Q: How does a small helical binder cover a surface where greasy and aromatic side chains lie among charges and exposed backbone? The target is Hydrophobic W protein from Clostridium, possibly just one domain of it, and the binder is an 80-residue minibinder.

Target sequence: MKKITTFLLTLLLIGTAIFASNGQKAMAFAGCPITEVQSHVEGIGWMPWDNAFAGTTGKGLRLEAIKIRFLPPYYNNENLHVQYRVHVQNIGWMPWVRDGEVSGTTGQSLSIEAVQMKIVDDNGNMLKNYSIGTEVAHVENLGWIIGGGDGCTIGTTGQGLRLEAFNVFSNYIK

Starting binder: SRLERKQERYDREAEIVEDKYLAKYNAAQAKMRRDLIRLAREDAPMEKKKAAYQEYNAKVAELNEELQEELIEILEEVLS

This is the structural model for those sequences.
Amino acid sequence: MKKITTFLLTLLLIGTAIFASNGQKAMAFAGCPITEVQSHVEGIGWMPWDNAFAGTTGKGLRLEAIKIRFLPPYYNNENLHVQYRVHVQNIGWMPWVRDGEVSGTTGQSLSIEAVQMKIVDDNGNMLKNYSIGTEVAHVENLGWIIGGGDGCTIGTTGQGLRLEAFNVFSNYIK
Amino acid sequence: SRLERKQERYDREAEIVEDKYLAKYNAAQAKMRRDLIRLAREDAPMEKKKAAYQEYNAKVAELNEELQEELIEILEEVLS
Repeated sequence: MKKITTFLLTLLLIGTAIFASNGQKAMAFAGCPITEVQSHVEGIGWMPWDNAFAGTTGKGLRLEAIKIRFLPPYYNNENLHVQYRVHVQNIGWMPWVRDGEVSGTTGQSLSIEAVQMKIVDDNGNMLKNYSIGTEVAHVENLGWIIGGGDGCTIGTTGQGLRLEAFNVFSNYIK
Repeated sequence: SRLERKQERYDREAEIVEDKYLAKYNAAQAKMRRDLIRLAREDAPMEKKKAAYQEYNAKVAELNEELQEELIEILEEVLS
């Protein structure tokens, strides 16, 4: 009786934890990681975490720095990391960072021009069962352009064009 | 043991249902991705792209409720 009761309670707790918040956590249960992005934008500073888009459009505001993270259960040292870097005006590509660390600059009035994202293990090796990327990005003078996946350059380099907004979407590849 | 057999039955039946819902999640994701690309090609405002994401989030929430209901039904059958 105690083992059966414990088994039932465990299954109920797993089920209720999955449905305790919005549907993004249930996608994580189905093997699809959920990402959030936080943006530092000219004149605004750090915006709230957003589960879809970094940056702004229609106002010509620089996107200056970002953070990207997984939500539970994928947000820890379970050998699954989001790794990313940005190309910054006058600096070039900054070092790779991961899991909510800042990429880019603040307080220097320098724009992000491009971003690269990938999903990796503890050793930095890309994980074949996962993908991350951008479907659409907004670039100065180009408007909305089509993005790309794992490790692709989103935006431009060497042209002095701001990357103003882009979406982050992570997926599980069965 | 009887408990082990019940656990094994639950695991098998739950996996079938979870695979069914993975296909439904994948379909919802594909629609959202197509909508974003279409809206970009139309040069639509960012608000319309955010709305497509909100529609996807709403669909996922609906699928989560349905999945939980089916998993509970399997659990009840296994334990009956």

A: It has to bury the nonpolar groups while finding partners for any polar ones it takes away from water. The starting design approaches this with two helices joined by a loop. Every structure and every effect on binding here is a computed prediction, not a measurement.

Q: What does Q29→F do in the binder's first helix?

A: The mutant is predicted to bind worse than the start. Glutamine rests against target F169, and so does phenylalanine, but the binder shifts: its Q7 and Y10 reach target F19, while its L67 leaves target F29. The bulkier ring may disturb the fit without finding a new partner of its own. Glutamine stays.

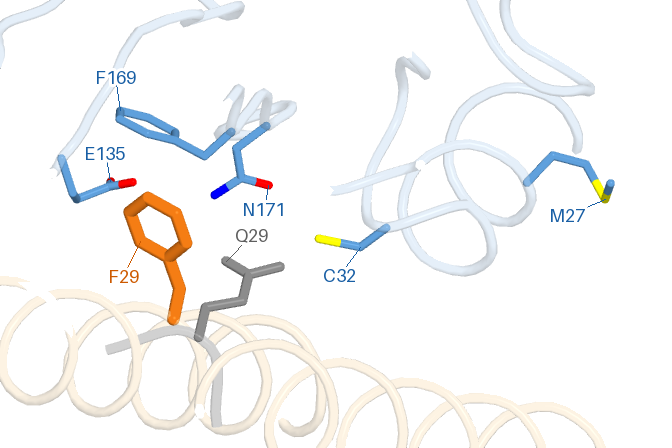
Binder Q29→F near target E135, F169 and N171, with the old side chain in gray, the new one in orange and target residues in blue. These views use one predicted model apiece and draw its polar contacts as dashes; only those that persist from model to model count as bonds in the text.

Q: And K49→H, in the second helix?

A: Predicted affinity increases. Lysine lies against target F53, V136 and W144. Histidine gives up V136, keeps both aromatic neighbors and adds a hydrogen bond to W144. Next door, binder K50 gains a salt bridge with target D50. A compact ring that can both pack and hydrogen bond plausibly suits this aromatic patch better than a flexible, charged chain. This becomes the best design so far.

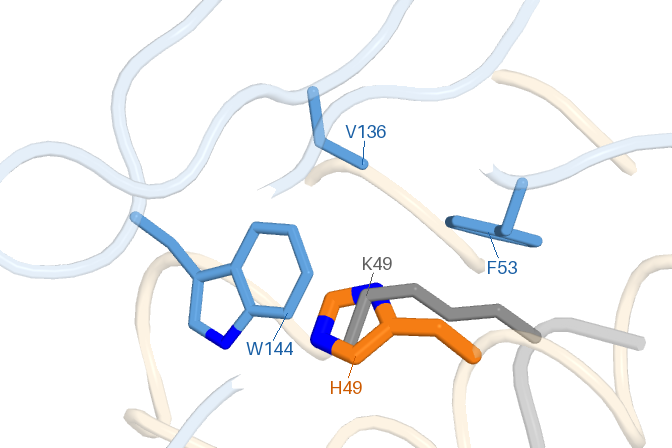
Binder K49→H with target F53, V136 and W144.

Q: What about D19→E in the first helix together with V78→L in the second?

A: The pair is predicted to be neutral. Aspartate forms a salt bridge with target K174, which the longer glutamate only grazes, and neither residue at binder position 78 holds a lasting contact. Binder Y25 and N64 also leave target A30 and A26, respectively. The salt bridge seems dispensable, although one swap could mask the other. Neither is kept.

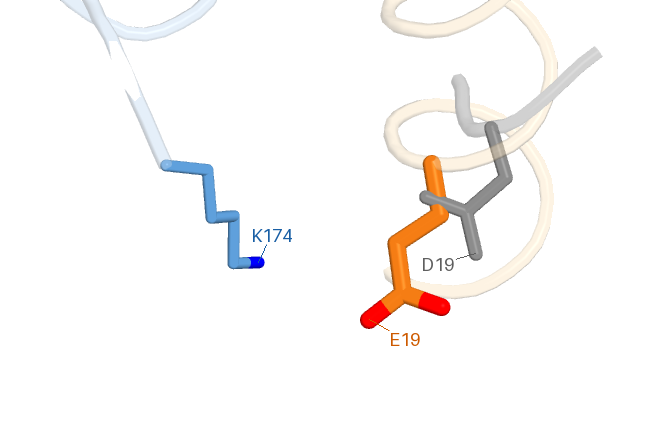
Binder D19→E with target K174.

Q: How does M46→Q fare, early in the second helix?

A: It scores below the best design so far. Methionine nestles among target F53, T56, T57, W144 and A165. Glutamine hydrogen bonds to the backbone of target G55 and T57, but loses F53 and A165, and the binder moves. The new bonds probably fail to repay the lost nonpolar contact and the cost of stripping water from an amide. The swap is dropped.

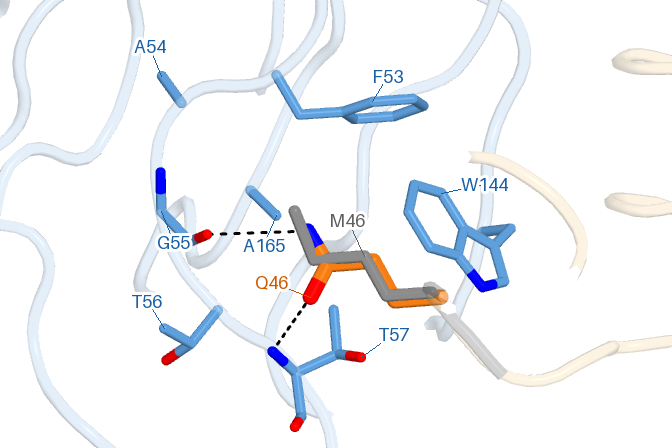
Binder M46→Q among target F53, G55, T56, T57, W144 and A165.

Q: Further along that helix, what happens with V60→A?

A: Predicted binding is about the same. In this background neither valine nor alanine consistently touches the target, so trimming the side chain presumably has little to take away. The binder resettles, parting its N64 from target A26 and its Q68 from target F19, at no evident cost. Valine remains.

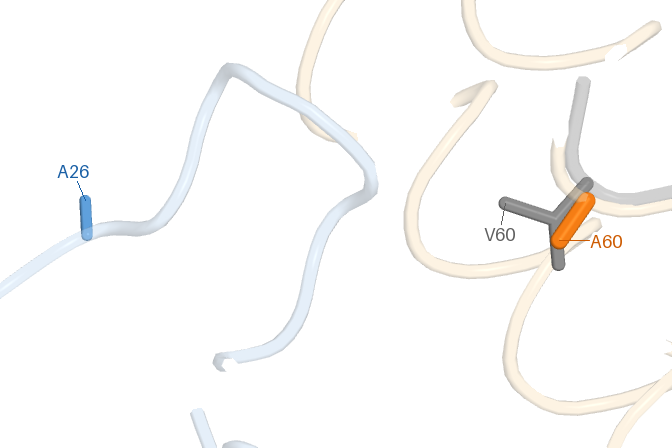
Binder V60→A with target A26.

Q: And L67→F, also in the second helix?

A: This mutant scores level with the best design so far. Phenylalanine leans on target F29 just as leucine does, and a shift brings binder Y21 onto that ring too. Extra aromatic contact here brings no apparent gain, and leucine is retained.

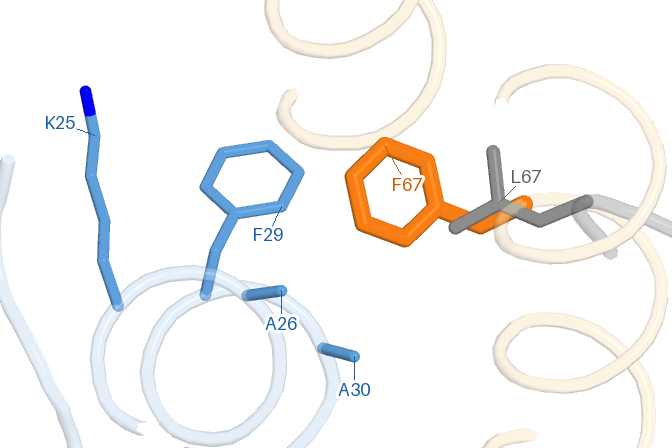
Binder L67→F near target K25, A26, F29 and A30.

Q: What comes of K50→L, beside the binder's histidine?

A: Predicted binding is far weaker. Lysine does two jobs, lying against target F53 and pairing its charge with target D50. Leucine preserves only the F53 contact. The binder also shifts, and its M46 loses target A165 and its Y53 loses target F169, although its L75 picks up target L12. The missing salt bridge is the likeliest cause, perhaps because it helps position this end of the helix. Lysine stays.

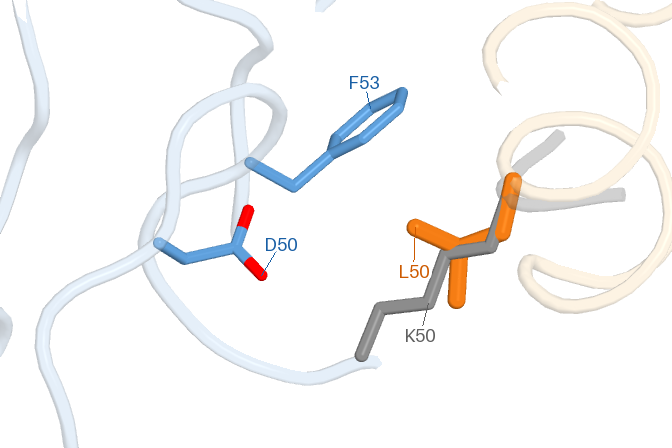
Binder K50→L with target D50 and F53.

Q: What about N64→Y, midway along the second helix?

A: Predicted affinity is essentially unchanged. Asparagine touches target A26 and hydrogen bonds to its backbone, whereas tyrosine lies against target K25 and F29. As the binder moves, its E65 gains a salt bridge with target K25 and its D19 loses the one with target K174. This looks like an even trade, and the swap is not carried forward.

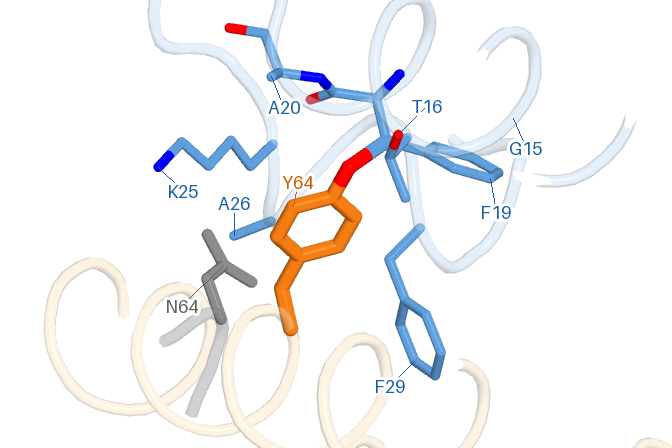
Binder N64→Y near target F19, K25, A26 and F29.

Q: Suppose E18→D in the first helix comes with M46→L in the second?

A: Together they are predicted to be beneficial. Glutamate touches target F29, while the shorter aspartate has no regular partner. Leucine keeps methionine's contacts with target F53, T56, T57 and W144, though not A165. The binder shifts and also sheds contacts with target K174, A26 and F19, so the contacts alone don't explain the gain.

Leucine may fill the hydrophobic site with less flexibility to lose than methionine, and unlike glutamine it stays nonpolar and holds on to target F53. Still, neither swap appears alone, so neither can take the credit. Both enter the best design so far.

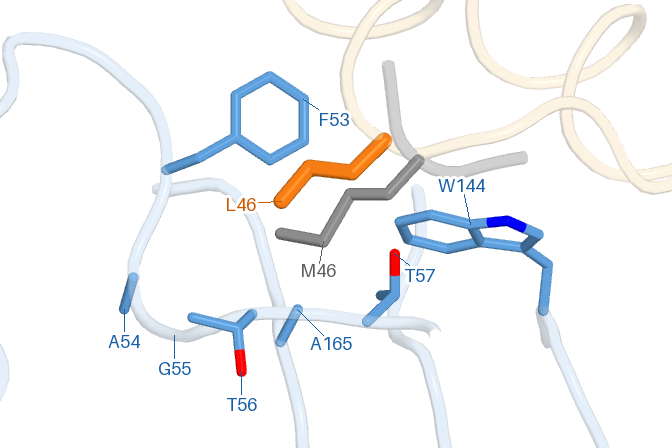
Binder M46→L among target F53, T56, T57, W144 and A165.

Q: What does L79→F do at the binder's C-terminal end?

A: It is predicted to be neutral. Leucine rests on target F7, but phenylalanine finds no stable contact. The binder moves, and its D19 regains the salt bridge with target K174. Either the F7 contact matters little or the changes offset each other. Leucine is kept.

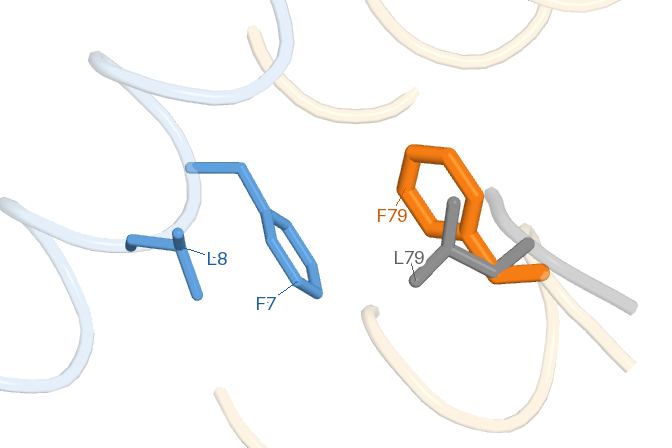
Binder L79→F with target F7 and L8.

Q: How does L67→F fare in this new background?

A: Again, predicted binding hardly changes. Binder L67 now has no persistent contact with the target, and phenylalanine establishes none, even though the binder shifts. The larger ring seems to have nothing to grip, so the swap is set aside.

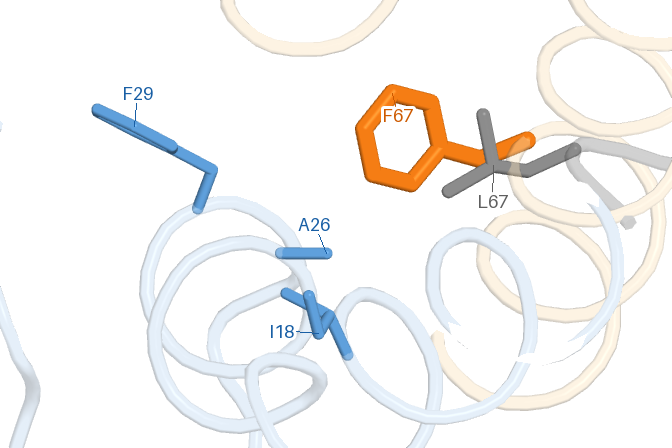
Binder L67→F near target I18, A26 and F29.

Q: And Y53→K, in the binder's second helix?

A: The mutant scores about even with the best design so far. Tyrosine sits against target A52 and F169. Lysine keeps both and hydrogen bonds to the backbone of target N51 and V168. The binder repositions, gaining contacts with target C32, Y172 and I173, while its R33 leaves target F169 and its A40 leaves target V136. Lysine's hydrocarbon stem can apparently stand in for the ring, but the added bonds bring no net advantage. Tyrosine remains.

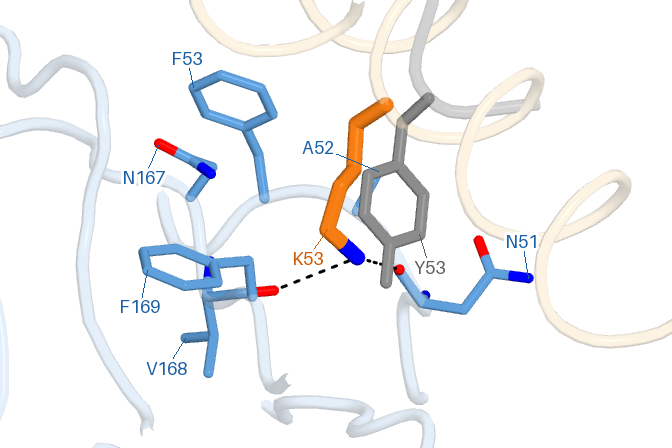
Binder Y53→K with target N51, A52, V168 and F169.

Q: What happens with L36→I, in the first helix?

A: That swap is predicted to be deleterious. Leucine spans target E135 and V136, whereas isoleucine reaches only V136, with no contact changes elsewhere. The two are the same size and similarly greasy, so shape is the probable explanation: isoleucine branches closer to the backbone and puts less bulk at its tip. The design keeps leucine.

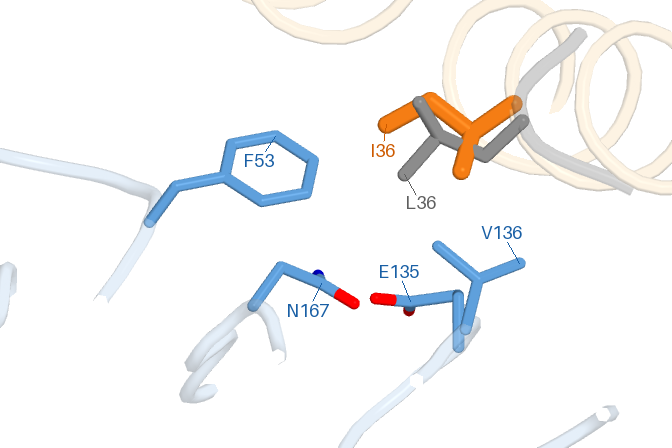
Binder L36→I near target F53, E135, V136 and N167.

Q: What about L67→M?

A: Predicted affinity holds steady. Methionine is more flexible than leucine, yet neither engages the target reliably from this spot on the second helix. Taken with the phenylalanine mutants, this suggests a position that tolerates several hydrophobic shapes. The swap is not adopted.

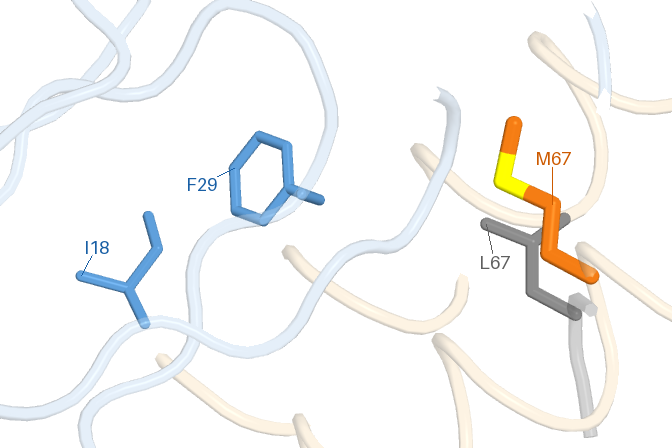
Binder L67→M with target I18 and F29.

Q: And L79→W, at the end of that helix?

A: It is predicted to bind about as well as the best design so far. Like phenylalanine, tryptophan gives up leucine's contact with target F7 and settles on nothing else. Binder D19 recovers its salt bridge with target K174, and binder N57 hydrogen bonds to the backbone of target K25, without a net gain. Extra bulk seems to offer nothing here, and leucine stays.

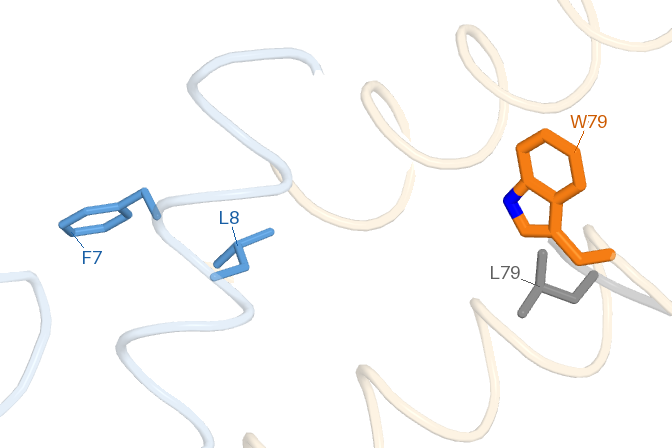
Binder L79→W with target F7 and L8.

Q: Which design comes out best overall?

A: The one carrying E18→D, M46→L and K49→H. It is predicted to bind better than the start, and its interface is modelled with confidence.

Final binder: SRLERKQERYDREAEIVDDKYLAKYNAAQAKMRRDLIRLAREDAPLEKHKAAYQEYNAKVAELNEELQEELIEILEEVLS

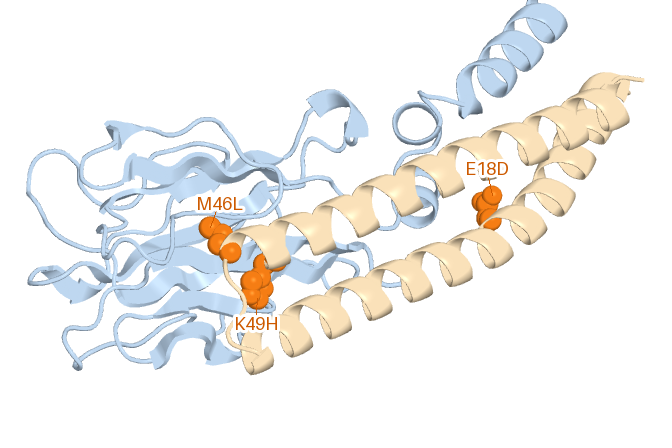
The whole final complex, with the target in pale blue, the binder in pale orange and the side chains from E18→D, M46→L and K49→H as orange spheres.

Q: So what does this target want from a binder?

A: The predictions favor a close fit around target F53 and W144, supplied by the start of the binder's second helix. That means a nonpolar side chain at binder position 46, with leucine doing best when paired with E18→D. It also means histidine at 49, to pack and hydrogen bond, and lysine at 50, to reach target D50.

On the first helix, they favor leucine at 36 against target E135 and V136, and glutamine at 29, which in the final design touches target F169 and hydrogen bonds to target N171. Binder M32, R33 and Y56 also surround target F169, with R33 forming a salt bridge to target E135, though no swap tests them. Binder position 53 accepts tyrosine or lysine, and the swaps from position 60 onward make little predicted difference.

The changes to avoid in the binder are an amide at 46, a bulky ring at 29, branching near the backbone at 36 and, above all, trading the positive charge at 50 for a purely greasy side chain.